The target is a DUF7344 domain-containing protein from Natrialbaceae.

Target sequence: MTATTNQPADVSDASDSESPTEETADLSLDDVFHILQTFRRREAIRYMLQAGDLVKMCDVAEHVAAKEHETTVNQLISDERQRVYISLYQSHLPKLDEAGIIDYDKPRGIVRPGECLEQCRQYLDSAPLETDDAKEDATGTSANDR

Starting minibinder sequence: MTKEEVIKMMKERMKDPYEEIKKNFGDPDSEEKFLRWYLEDLLESENLDNYSDEIKEEIREIYRELKANN

Modelled complex:
Amino acid sequence: MTATTNQPADVSDASDSESPTEETADLSLDDVFHILQTFRRREAIRYMLQAGDLVKMCDVAEHVAAKEHETTVNQLISDERQRVYISLYQSHLPKLDEAGIIDYDKPRGIVRPGECLEQCRQYLDSAPLETDDAKEDATGTSANDR
Amino acid sequence: MTKEEVIKMMKERMKDPYEEIKKNFGDPDSEEKFLRWYLEDLLESENLDNYSDEIKEEIREIYRELKANN
Repeated sequence: MTATTNQPADVSDASDSESPTEETADLSLDDVFHILQTFRRREAIRYMLQAGDLVKMCDVAEHVAAKEHETTVNQLISDERQRVYISLYQSHLPKLDEAGIIDYDKPRGIVRPGECLEQCRQYLDSAPLETDDAKEDATGTSANDR
Repeated sequence: MTKEEVIKMMKERMKDPYEEIKKNFGDPDSEEKFLRWYLEDLLESENLDNYSDEIKEEIREIYRELKANN
């Protein structure tokens, strides 16, 4: 064991032993499909890919909400922002964090690119991974909150 | 757990995001409306599985009541 002699800044050695559990830099195809089935997760990832750096969680929420409601951030209403913010906070960002796609600092409301973020780009640039035509107005929410 | 105890628990769990929204967006309109959205999301997420069936049912009932009021 050469741990003390090879304390390099290079972490890629751990990734070369991919078969072990210590490597999460490579998303399995099943994880990718599961993660990318959700519109809000896809748009959060797109926002992170565009930013390429630390962002505020509230900015992610506004981007996602604006896309979901086909409007601009300035025209969003409070309900639209809150519902998306809550789902990102409670469900989606934690899941993206677990997958290594982002680093979510919940107490500070900050999101950073994770080691697996760039892997997602290829799946978002080609074709959406949405199932069939299960569009959002009938799926996620029982109603748009009339 | 009683319905009131579940409501209290949910309000405690939502406290941080509730305060963050107020800080960043100047919202929400009311704590009860925010709680409605919090429970709506919980009911659609895998996180609901962290609760017993009894508590899940209380969450559903609370949500129905909040939805009817808002």

Every structure and every effect on binding described here comes from computational prediction, not from laboratory measurement.

## Candidate 1: D41V

With D41V in place, predicted binding is about the same as for the baseline, which is the starting design. In the binder's second helix, D41 rests against target I86 and S87 and hydrogen-bonds to target Q90 and S91. Valine gives up those bonds but touches I86, S87 and Q90, while binder Y38 also loses a hydrogen bond to Q90. Nonpolar contact may make up for the polar losses. The baseline is unchanged.

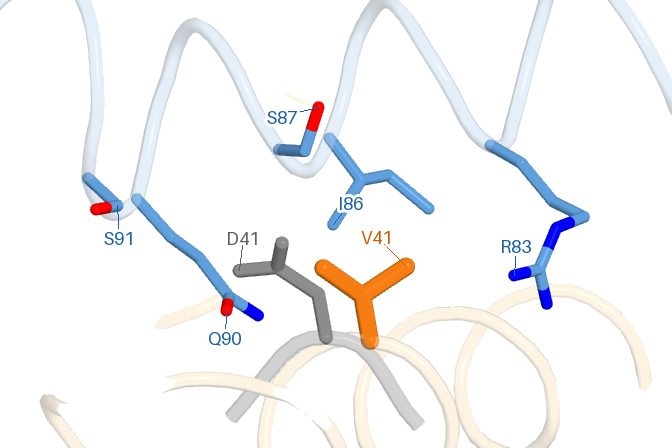
D41V near target I86, S87, Q90 and S91, with the old side chain in gray, the new one in orange and target residues in blue. Each close-up shows one of several predicted models, with close polar atoms joined by dashes; the text counts only contacts that most of the models share.

## Candidate 2: D29H

The next substitution is D29H, and predicted affinity worsens. Binder D29, in the loop between the first two helices, lies near the like-charged target D79. Histidine removes that pairing and lies against target Q82, forming a hydrogen bond, while binder D41 loses its bond to target S91. The local changes look favorable and do not explain the decline. D29 stays.

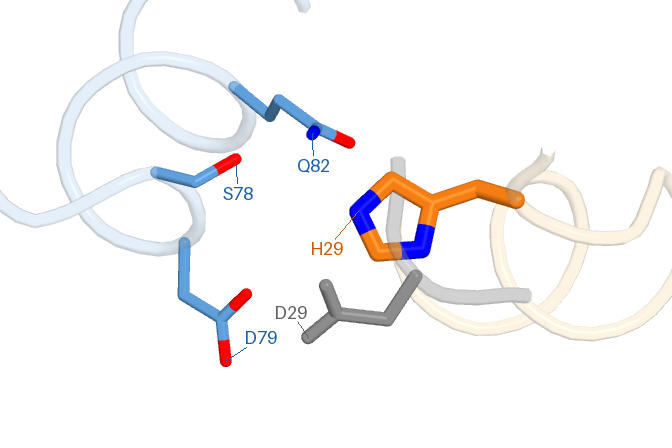
D29H beside target S78, D79 and Q82.

## Candidate 3: W37F

The predicted effect of W37F is that binding gets stronger. In the binder's second helix, both tryptophan and phenylalanine lie against target D79, Q82 and R83. The smaller ring may fit more comfortably along these side chains. The other changes offer no explanation, since binder R36 now sits near the like-charged target R83 and binder D41 loses its hydrogen bond to target S91. W37F enters the baseline.

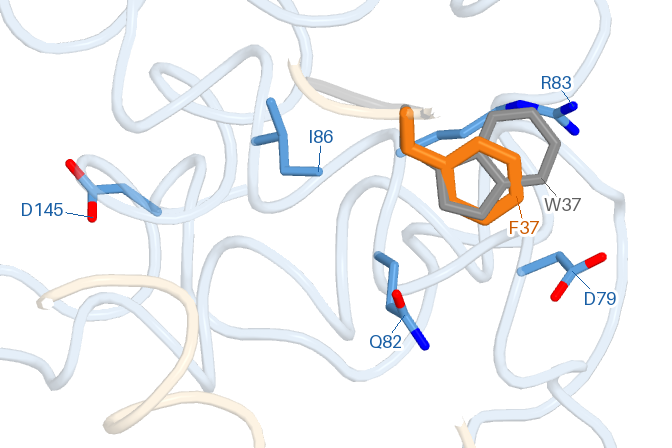
W37F with target D79, Q82, R83 and I86.

## Candidate 4: E46L

With E46L in place, binding is predicted to be weaker than for the baseline. E46, in the binder's third helix, forms a salt bridge with target K95. Leucine has no charge to offer the lysine and makes no lasting contact with the target. The lost ion pair is the probable cost, and E46 is retained.

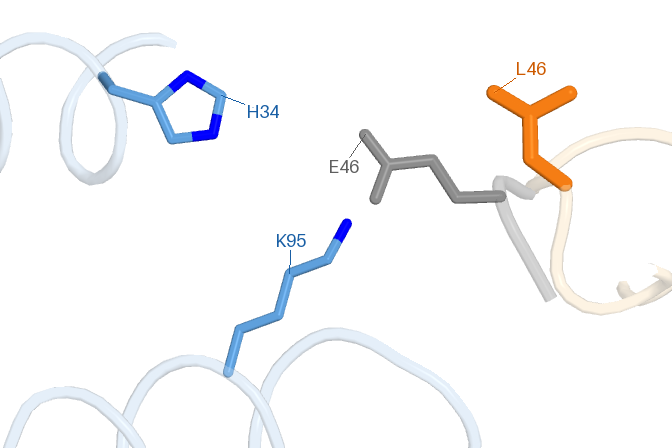
E46L near target H34 and K95.

## Candidate 5: N47A

For N47A, computed affinity is essentially maintained. Binder N47, also in the third helix, hydrogen-bonds to the backbone of target Q90. Alanine only grazes that residue, while binder L42 gains contact with it. Either the hydrogen bond contributes little or the new contact offsets its loss. The baseline keeps N47.

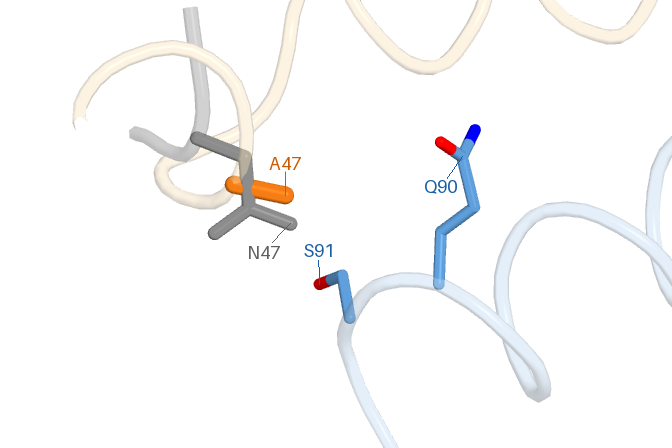
N47A beside target Q90 and S91.

## Candidate 6: N24G

The expected effect of N24G is that binding gets weaker. N24, in the binder's first helix, rests against target C58, which glycine scarcely reaches. Binder F25 gains contact with target Y85, evidently without making up the difference. Removing the side chain may cost useful packing, and glycine's flexibility may also loosen the helix. The substitution is dropped.

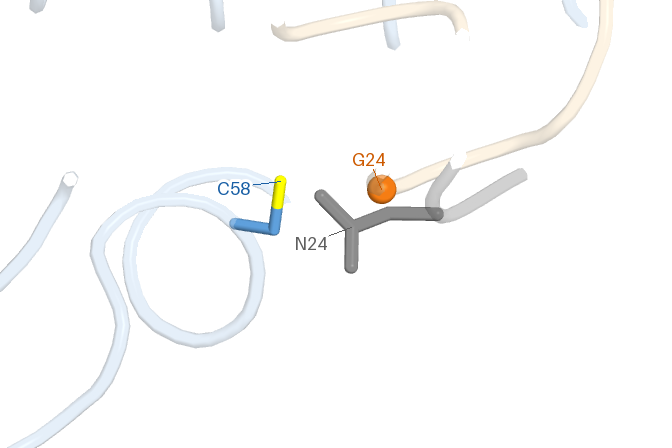
N24G next to target C58.

## Candidate 7: E20A

With E20A in place, modelled binding is close to that of the baseline. Binder E20, in the first helix, lies against target Y85 and hydrogen-bonds to it. Alanine keeps only a marginal contact, but binder F25 again meets Y85. The glutamate appears dispensable, perhaps because exposed hydrogen bonds compete with water and often yield little net benefit. E20A is not carried forward.

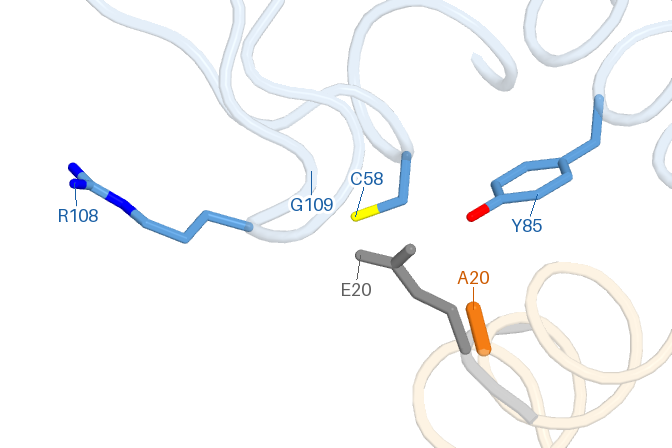
E20A with target C58, Y85, R108 and G109.

## Candidate 8: K33Y+F37H

This candidate combines K33Y+F37H, and predicted affinity worsens sharply. Both positions lie in the binder's second helix. Tyrosine replaces the salt bridge from K33 to target D79 with a hydrogen bond. Histidine, smaller and more polar than phenylalanine, keeps contact with target R83 but no longer covers D79 and Q82.

Charge pairing and ring packing thus diminish on the same patch. Either could matter, and a joint substitution cannot apportion the loss. Neither change is kept.

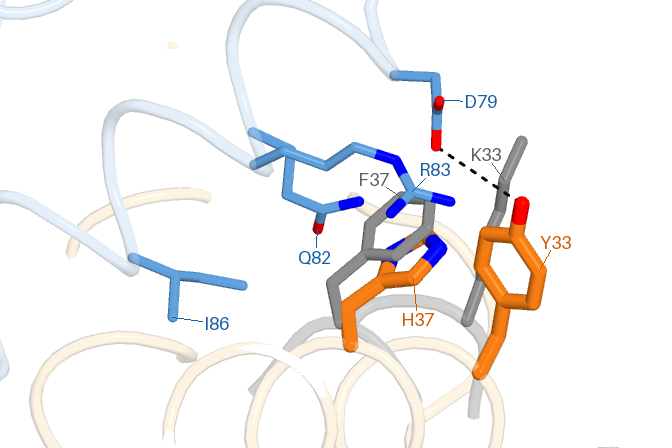
K33Y+F37H facing target D79, Q82, R83 and I86.

## Candidate 9: I21A+E44N

The predicted effect of I21A+E44N is that binding gets stronger. In the binder's first helix, I21 touches target Q82 and Y85, whereas alanine touches only Y85. Meanwhile, binder P17 gains a backbone hydrogen bond to Y85, and binder F25 gains contact with the same tyrosine. Position 44, in the second helix, has no persistent target contact as either glutamate or asparagine.

A smaller residue at 21 may let the helix settle around Y85. However, E44N removes a negative charge and could act indirectly, so the credit belongs to the pair. Both substitutions join the baseline.

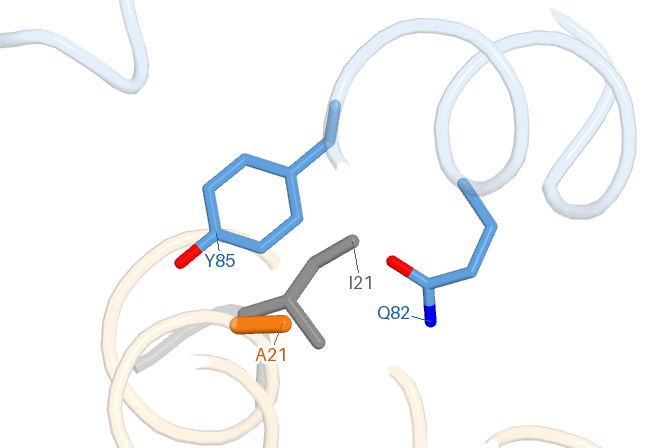
I21A beside target Q82 and Y85.

## Candidate 10: N47G

With N47G in place, predicted binding is about level with the new baseline. Glycine loses the hydrogen bond to the backbone of target Q90 and forms no regular contact in its place. Together with the alanine result, this suggests that the binder depends little on the asparagine side chain. The baseline stands.

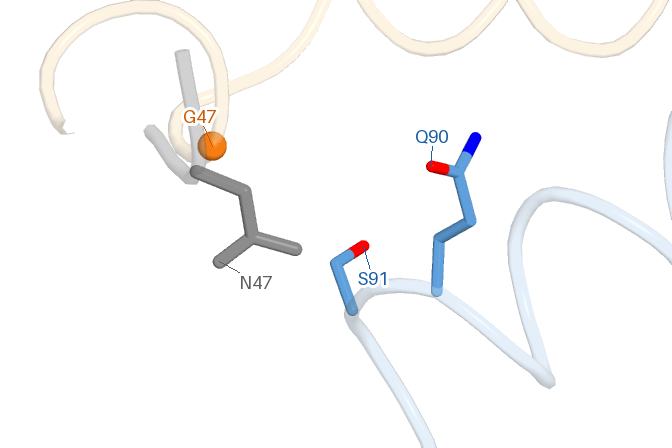
N47G near target Q90 and S91.

## Candidate 11: P17V

For P17V, computed affinity falls steeply. Binder P17, in the first helix, lies against target Y85 and Y89, and its backbone hydrogen-bonds to Y85. Valine still touches both tyrosines, but the hydrogen bond disappears. Proline restricts the backbone, and its ring often stacks well on aromatic side chains, so it may supply a geometry that valine cannot reproduce. P17 remains.

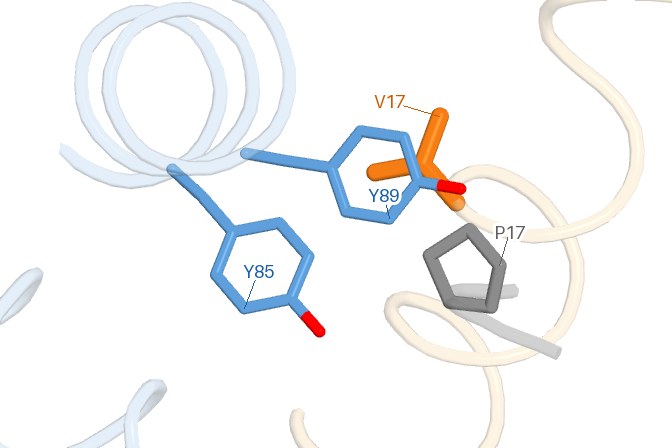
P17V against target Y85 and Y89.

## Candidate 12: K33Y+N47D

The expected effect of K33Y+N47D is that binding gets much weaker. Binder Y33 again offers target D79 a hydrogen bond instead of a salt bridge, and binder D47 loses the asparagine's bond to the backbone of target Q90. The disruption spreads: binder Y38 loses its backbone hydrogen bond to Q90, binder D41 its bond to Q90, and binder E46 its salt bridge to target K95.

K33Y now appears in two large declines, which makes it a suspect, but it is never tested alone. Aspartate at 47 also adds a negative charge beside binder E46, something alanine and glycine do not do. Both substitutions are discarded.

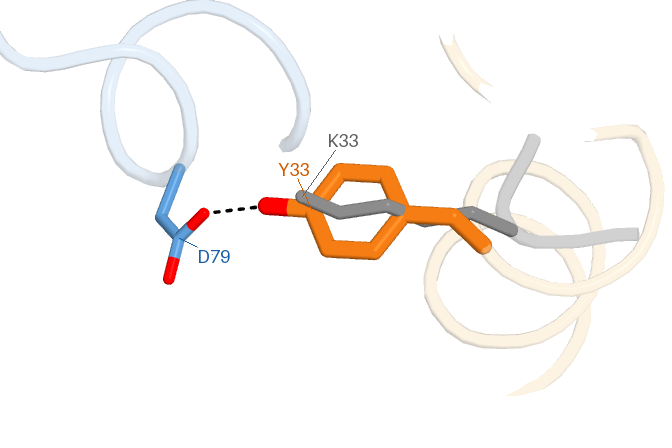
K33Y next to target D79.

## Candidate 13: Y38W

With Y38W in place, predicted binding is stronger than for the baseline. In this baseline, Y38 of the binder's second helix lies against target Q90 and hydrogen-bonds to it, including through the backbone. Tryptophan preserves these interactions and extends the contact to target I86 and Y89. Its broader ring plausibly covers more nonpolar surface at no cost in polar bonding. Y38W is carried forward.

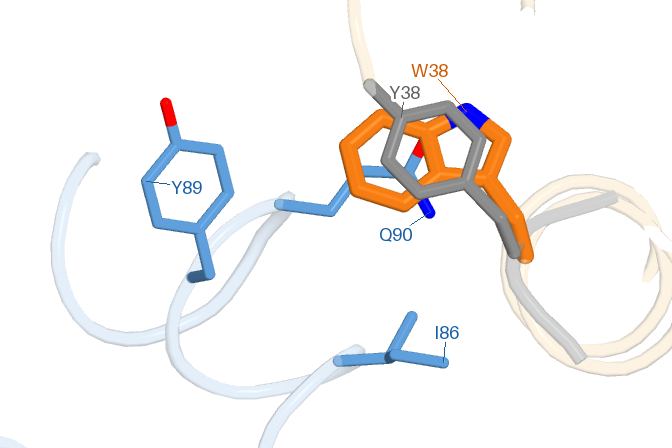
Y38W with target I86, Y89 and Q90.

## Candidate 14: P17V

P17V is tried on the baseline containing W38, and predicted affinity worsens, though less severely than before. Valine again touches target Y85 and Y89 without the backbone hydrogen bond to Y85. This time binder F34 also loses contact with Y85, and binder E40 no longer rests against target R83. A decline in both backgrounds supports a specific role for proline, which is retained.

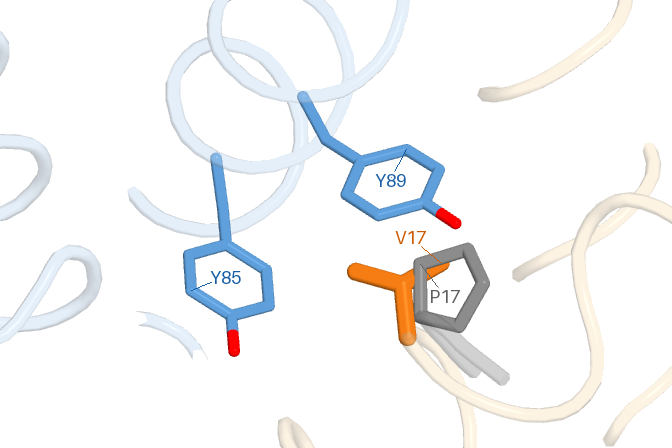
P17V beside target Y85 and Y89.

## Candidate 15: N24D

The expected effect of N24D is that binding gets neither stronger nor weaker. Aspartate closely resembles asparagine in size and keeps the binder's contact with target C58. Set beside the glycine result, this suggests that having a side chain here matters more than whether it is neutral or acidic. The baseline keeps N24.

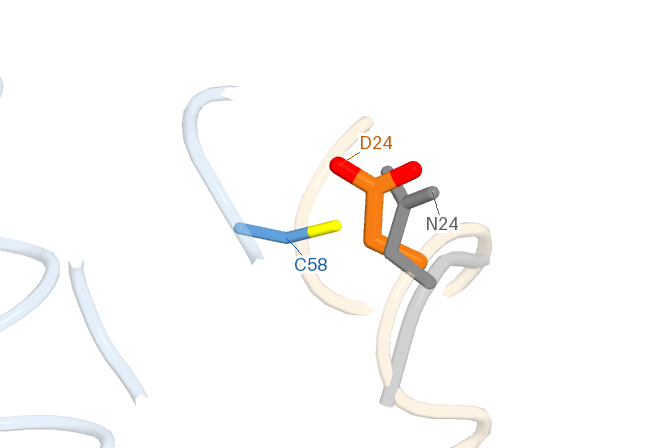
N24D against target C58.

## Candidate 16: P28V

With P28V in place, modelled binding is much the same as for the baseline. Position 28 lies in the binder's loop between the first two helices, and neither residue makes sustained contact with the target. Unlike P17, this proline appears replaceable by valine, probably because it has no direct part in the interface. The substitution is not adopted.

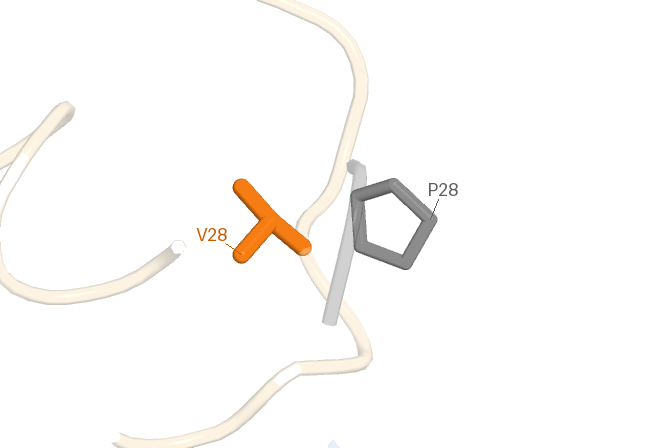
P28V, with no target residue close enough to be drawn.

## The final design and what the target favors

The best design is candidate 13, which carries I21A+W37F+Y38W+E44N. It is predicted to bind far better than the starting design, and its interface is modelled with confidence.

Final sequence: MTKEEVIKMMKERMKDPYEEAKKNFGDPDSEEKFLRFWLEDLLNSENLDNYSDEIKEEIREIYRELKANN

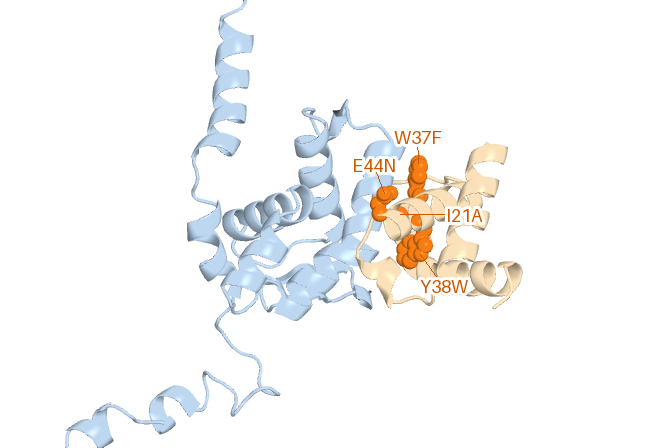
The whole final complex, with the target in pale blue, the binder in pale orange and the side chains that differ from the start as orange spheres.

The predictions favor a binder that fits closely along the target's helical surface from D79 to Q90. Target Y85 is met by binder P17, A21, F25 and F34, although the last two are never varied. Proline is preferred to valine at 17, and alanine at 21 is favored in combination with N44. Ring size depends on the site: phenylalanine does better than tryptophan at 37, against target D79, Q82 and R83, whereas tryptophan does better than tyrosine at 38, against target I86, Y89 and Q90.

Complementary charges surround these contacts. An acidic residue at binder position 46, facing target K95, has the most direct support. Lysine at 33, facing target D79, is prudent to keep, though the evidence comes only from paired substitutions. Binder D27 and E40 form untested salt bridges with target R81 and R83. Position 24 appears to need a side chain against target C58, with asparagine and aspartate both acceptable.

The predictions tolerate alanine at binder position 20, valine at 28 or 41, and alanine or glycine at 47, each tried separately. They disfavor P17V, N24G, D29H, E46L and the pairs K33Y+F37H and K33Y+N47D. For this target, they favor well-fitted rings and preserved salt bridges, while several side-chain hydrogen bonds can be given up at little apparent cost.